The target was an EthD domain-containing protein from Pseudomonadota, and the sequence used may represent a single domain of it. Its binding site combined a helical surface, a short glycine- and alanine-rich loop, and the edge of a β-strand.

Target sequence: MHKLVALYHEPADRDHFRTHLLEVHLPIVRRFPRLRAMRVAFDLVDASGASSYFAMVECGFDDQADLQEALASPAGIEASQDVPNYAGAGVTILTFDSYDALQGDMA

Starting minibinder, 78 residues: SKNPHALLNLIQFAVKSQGKAKKGDTILEVKFRDPDKPKPVFGVQLRKKDLKDFEKLVDEQGYEVLEAKPAYKSEKNQ

On the target, the helical surface ran from Q64 to P84, the loop from A87 to G90, and the strand from V91 to D97, with H9 on another strand. The binder laid its first helix against the helical surface and paired its second strand with the target's strand. The starting design served as the baseline until a mutation improved on it. All structures here were modeled, so every effect on binding is a prediction and none is a measurement.

Round 1 tested V15→F in the binder's first helix, and the predicted effect was negative. The valine had rested against target Q64 and Q68, with its backbone hydrogen-bonded to Q64. With phenylalanine, the model could not place the binder reliably, perhaps because the ring was too large for that space. V15 was kept.

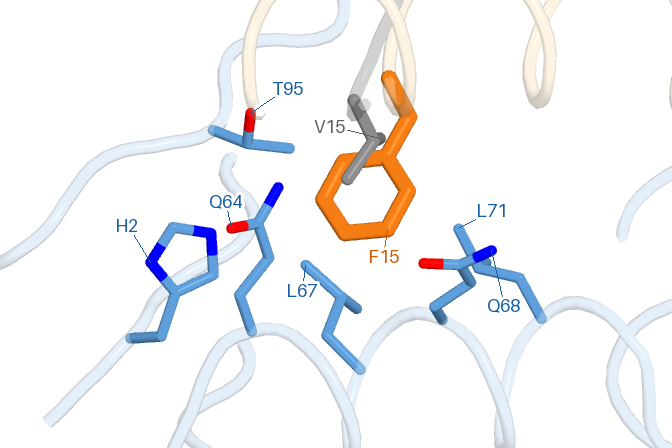
V15→F beside target Q64, L67, Q68 and L71, with the old side chain in gray, the new one in orange and target residues in blue. These views use one predicted model apiece and draw its polar contacts as dashes; the description keeps to bonds found in a majority of the models.

In round 2, P4→F was predicted to diminish binding. This proline, in the loop before the first helix, had made a backbone hydrogen bond to target Q81, and the mutant had no dependable bound arrangement. Proline restricts the backbone and may have held the loop in position for that bond. The mutation was dropped.

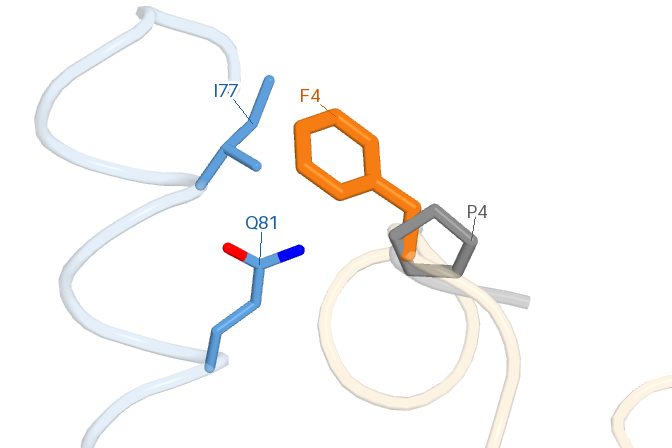
P4→F with target I77 and Q81.

Round 3 changed the binder's C-terminal residue, Q78→R, and left predicted binding about the same. Neither side chain stayed in contact with the target. A salt bridge appeared between binder K76 and target D97, but it brought no clear benefit, and the baseline stood.

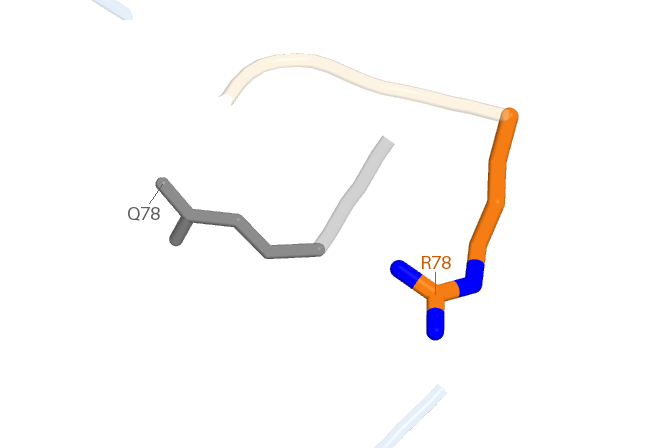
Q78→R, with the old binder laid onto the new pose and no target residue near enough to draw.

P40→H, in round 4, gave a predicted loss. The proline sat in the loop leading into the binder's second strand and leaned on target G88. With histidine, the binder's placement became uncertain. A polar ring may have been a poor match for this stretch of small, mostly nonpolar target residues, and the mutation was discarded.

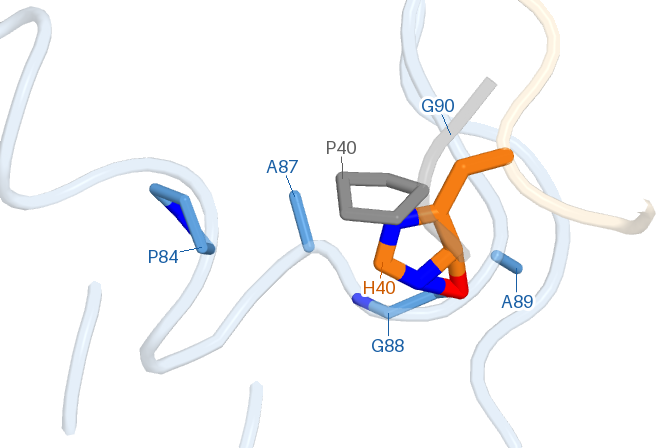
P40→H with target P84 and the loop from A87 to G90.

In round 5, K16→R was predicted to be roughly neutral. The lysine, on the first helix, had lain against target Q68, whereas arginine only grazed Q64 and Q68. Binder Q18 also lost its hydrogen bond to the backbone of target T95. Those changes apparently cost little, but nothing was gained, so K16 stayed.

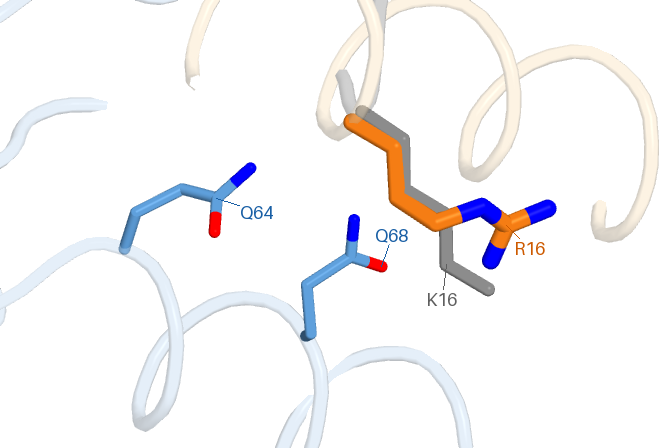
K16→R with target Q64 and Q68.

Round 6 introduced G43→T in the second strand, and the predicted effect was positive. Glycine had paired with the backbone of target V91 and I93. Threonine preserved that pairing and added side-chain contact with target T92. Elsewhere, binder I11 met target I93, binder F42 reached target V83, and binder Q12 gained a hydrogen bond to the side chain of target Q68. Threonine favors strand geometry more than flexible glycine does, so it may have steadied the pairing while filling space beside T92. This design became the baseline.

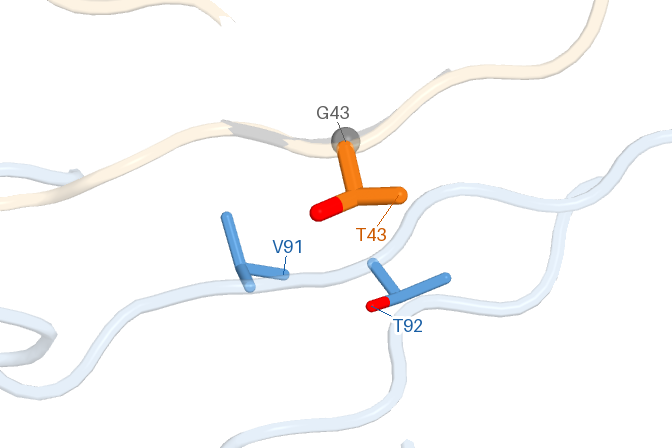
G43→T with target V91 and T92.

With V41→M in round 7, the binder was less likely to bind, by the model. Both residues made the same backbone pairing with target V91, but binder L7 lost contact with target S80, and binder F42 with target V83. Valine's β-branched side chain may have supported the strand in a way that methionine could not. The baseline kept valine.

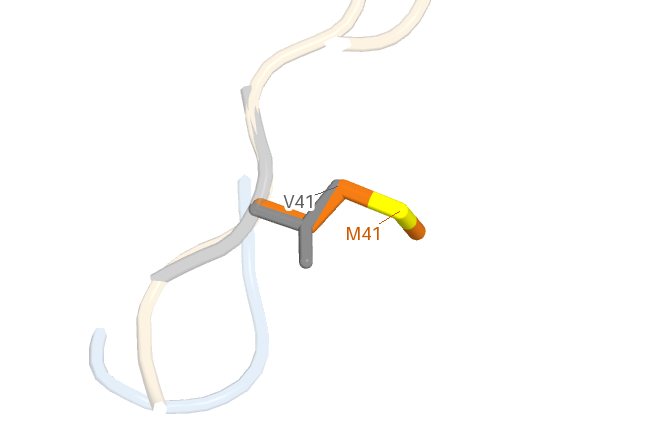
V41→M, with no target residue close enough to be shown.

Round 8 tried L7→D in the first helix, for a predicted loss. Leucine had sat against target S80, which the shorter aspartate hardly reached. Aspartate also removed nonpolar surface, put a charge at the interface and is a poor helix former, any of which could have contributed. L7 was retained.

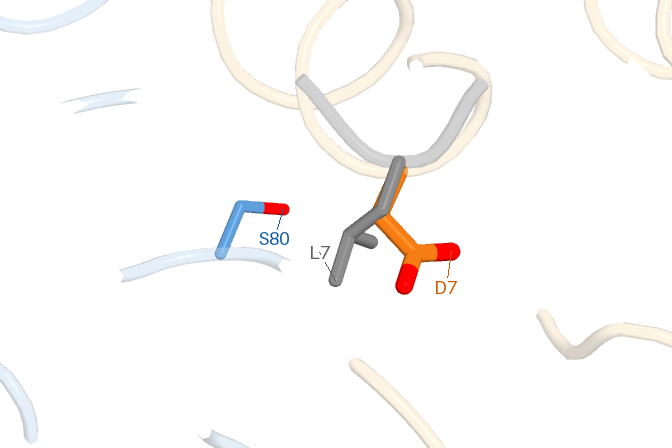
L7→D with target S80.

The predicted effect of Q45→R in round 9 was negative. Glutamine and arginine both lay against target L94 from the second strand, so the contacts did not explain the result. A positive charge beside a leucine was one possible cause. The mutation was not kept.

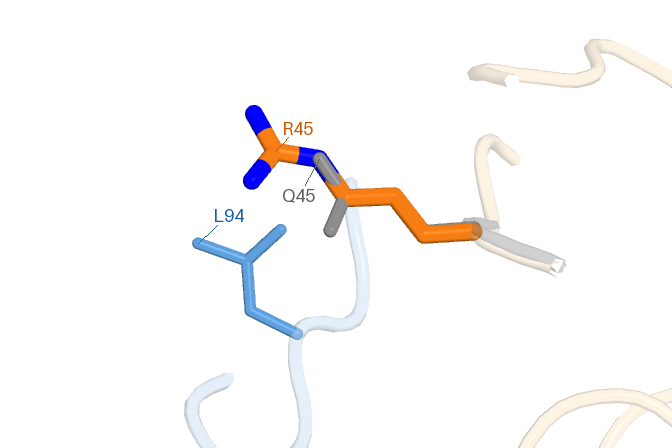
Q45→R with target L94.

In round 10, V41→L was predicted to diminish binding, although the backbone pairing with target V91 survived. The contacts offered no explanation. Leucine and methionine are both nonpolar, but both are larger than valine and lack its β-branch, which suggested that shape mattered here. V41 again remained.

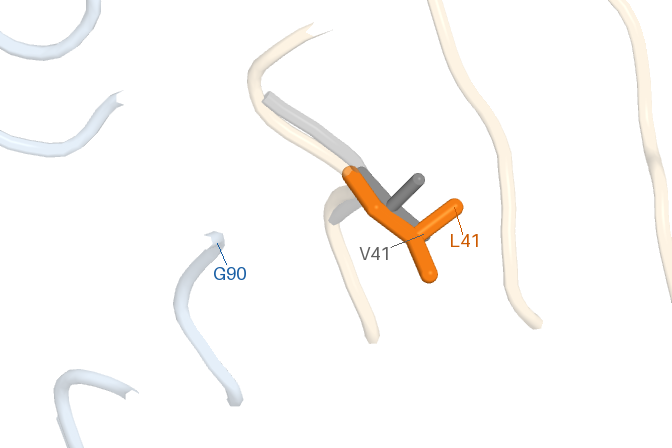
V41→L with target G90.

Round 11 tested T43→I and produced a large predicted loss. Threonine had paired with target V91 and I93 and touched T92, while the isoleucine design had no trustworthy pose. Since both residues are β-branched, strand preference alone could not account for threonine's advantage. The site probably needed its smaller size or its polar hydroxyl, and T43 was kept.

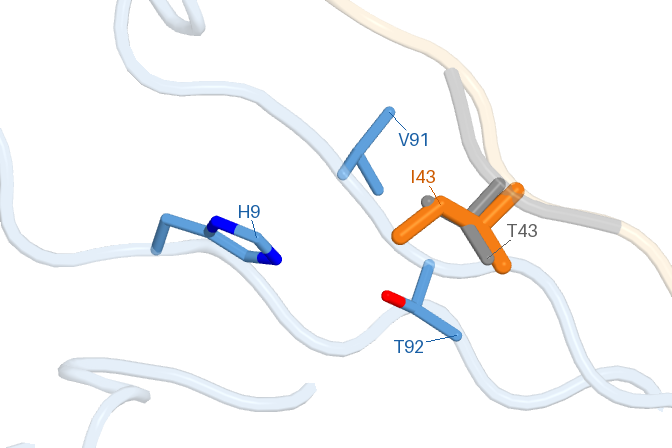
T43→I with target H9, V91 and T92.

Q12→L, in round 12, was predicted to boost binding. From the first helix, glutamine had hydrogen-bonded to target Q68 and touched L71. Leucine gave up those bonds and nestled against both residues. Binder V15 shifted its packing from target Q64 and Q68 to L71, and binder P40 gained contact with target A87. Burying nonpolar surface around L71 seemed to be worth more than hydrogen bonds that water could also supply. L12 joined T43 in the new baseline.

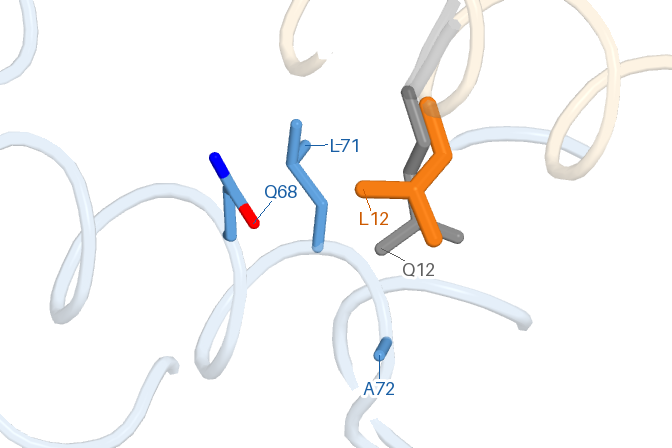
Q12→L with target Q68, L71 and A72.

Round 13 made K16→Y, and the predicted effect was negative. Tyrosine only brushed target Q64 and Q68, where lysine had lain against Q68. Arginine had loosened that contact without a clear penalty, so the more telling change may have been next door: binder V15 left target L71 and returned to Q64. The baseline was unchanged.

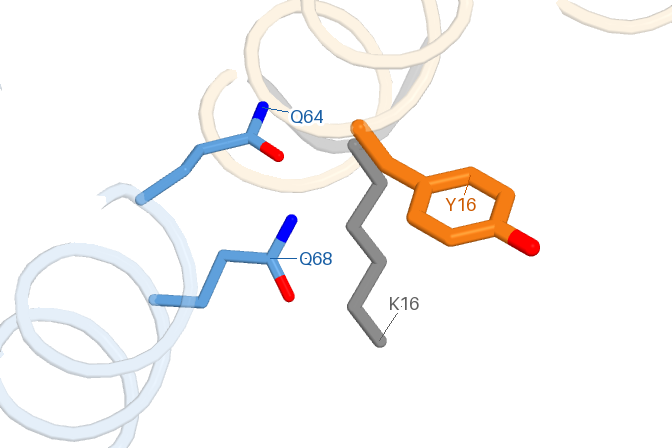
K16→Y with target Q64 and Q68.

In round 14, F42→W in the second strand made little predicted difference. Phenylalanine touched target V91 in this baseline, and the larger tryptophan reached V83 and I93 as well. However, binder I11 lost target I93 and binder P40 lost target A87. The gains and losses may have canceled, and F42 stayed.

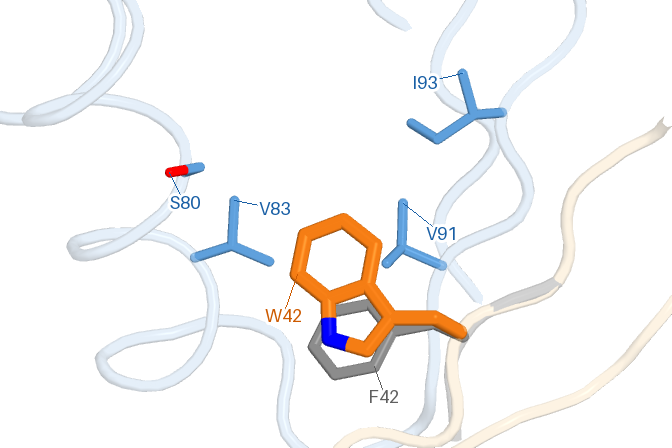
F42→W with target S80, V83, V91 and I93.

P40→M, in round 15, gave a predicted gain. Proline had by then been resting on target P84, A87 and G88. Methionine kept the contacts with P84 and G88, let go of A87, and formed a backbone-to-backbone hydrogen bond with G88. Binder L7 also moved from target S80 to the nonpolar V83. Unlike proline, methionine has a backbone NH to donate, and its flexible nonpolar chain probably fitted this surface better than histidine had. M40 was carried into the baseline.

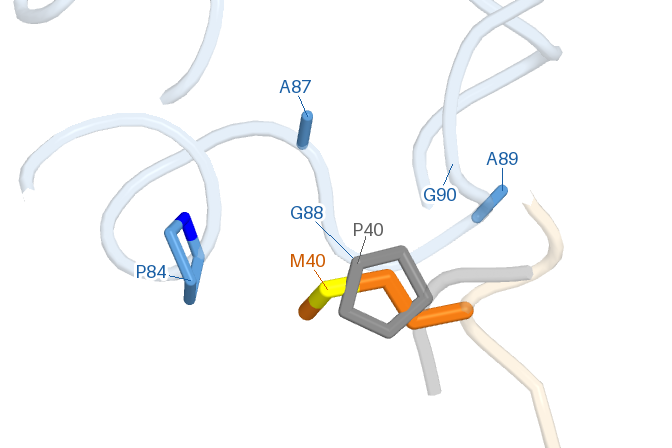
P40→M with target P84, A87 and G88.

Round 16 followed with M40→E, which left the binder less likely to bind, by the model. Glutamate made the same contacts with target P84 and G88, including the backbone hydrogen bond, so that bond alone was evidently not enough. The likely cost was partly burying a charge against a surface that could not compensate for it. Methionine was retained.

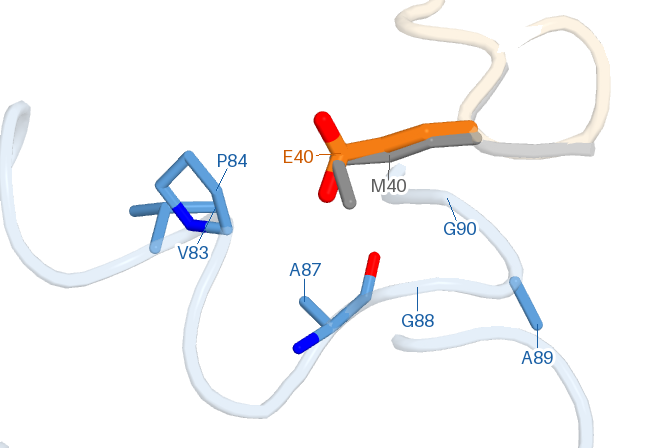
M40→E with target V83, P84, A87 and G88.

In round 17, Q18→N had no clear predicted effect. Glutamine, on the first helix, had hydrogen-bonded to both the backbone and side chain of target T95, while the shorter asparagine scarcely reached it. Those bonds therefore seemed to contribute little, consistent with round 5. The baseline kept Q18.

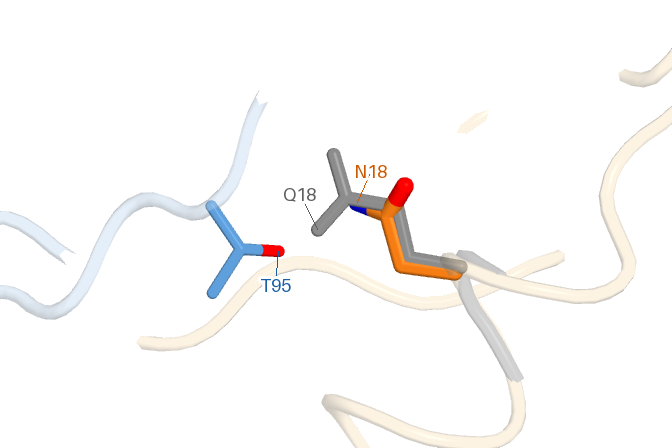
Q18→N with target T95.

The best design carried G43→T, Q12→L and P40→M. It was predicted to bind far better than the starting design, and its interface was modeled with confidence.

Final sequence: SKNPHALLNLILFAVKSQGKAKKGDTILEVKFRDPDKPKMVFTVQLRKKDLKDFEKLVDEQGYEVLEAKPAYKSEKNQ

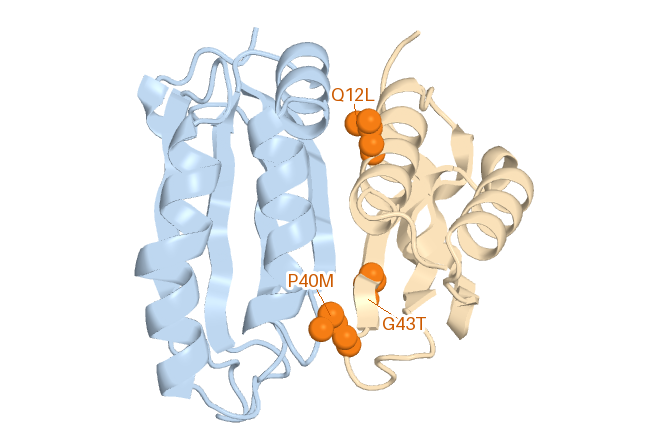
The final complex, with the target in pale blue, the binder in pale orange and the side chains that differ from the start as orange spheres.

For this target, the predictions favored a binder that pairs with the exposed strand and covers the neighboring helices with moderately sized nonpolar side chains. In the binder's strand, V41 and T43 carried the backbone pairing with target V91 and I93. Position 41 did best with compact valine and position 43 with small, polar threonine beside target T92. Position 42 accepted either phenylalanine or tryptophan against target V83 and V91, and position 45 preferred neutral glutamine to arginine over target L94. Just before the strand, position 40 favored a flexible nonpolar residue that could lie on target P84 and hydrogen-bond through its backbone to G88.

On the binder's helix, the favored arrangement gathered L8, L12 and V15 around target L71, with L7 against target V83 and P4 holding the preceding loop at target Q81. Conservative changes at binder positions 16, 18 and 78 made little predicted difference. The predictions argued against the aromatic rings tried at 4, 15, 16 and 40, against charges at 7, 40 and 45, against longer side chains at 41, and most strongly against isoleucine at 43.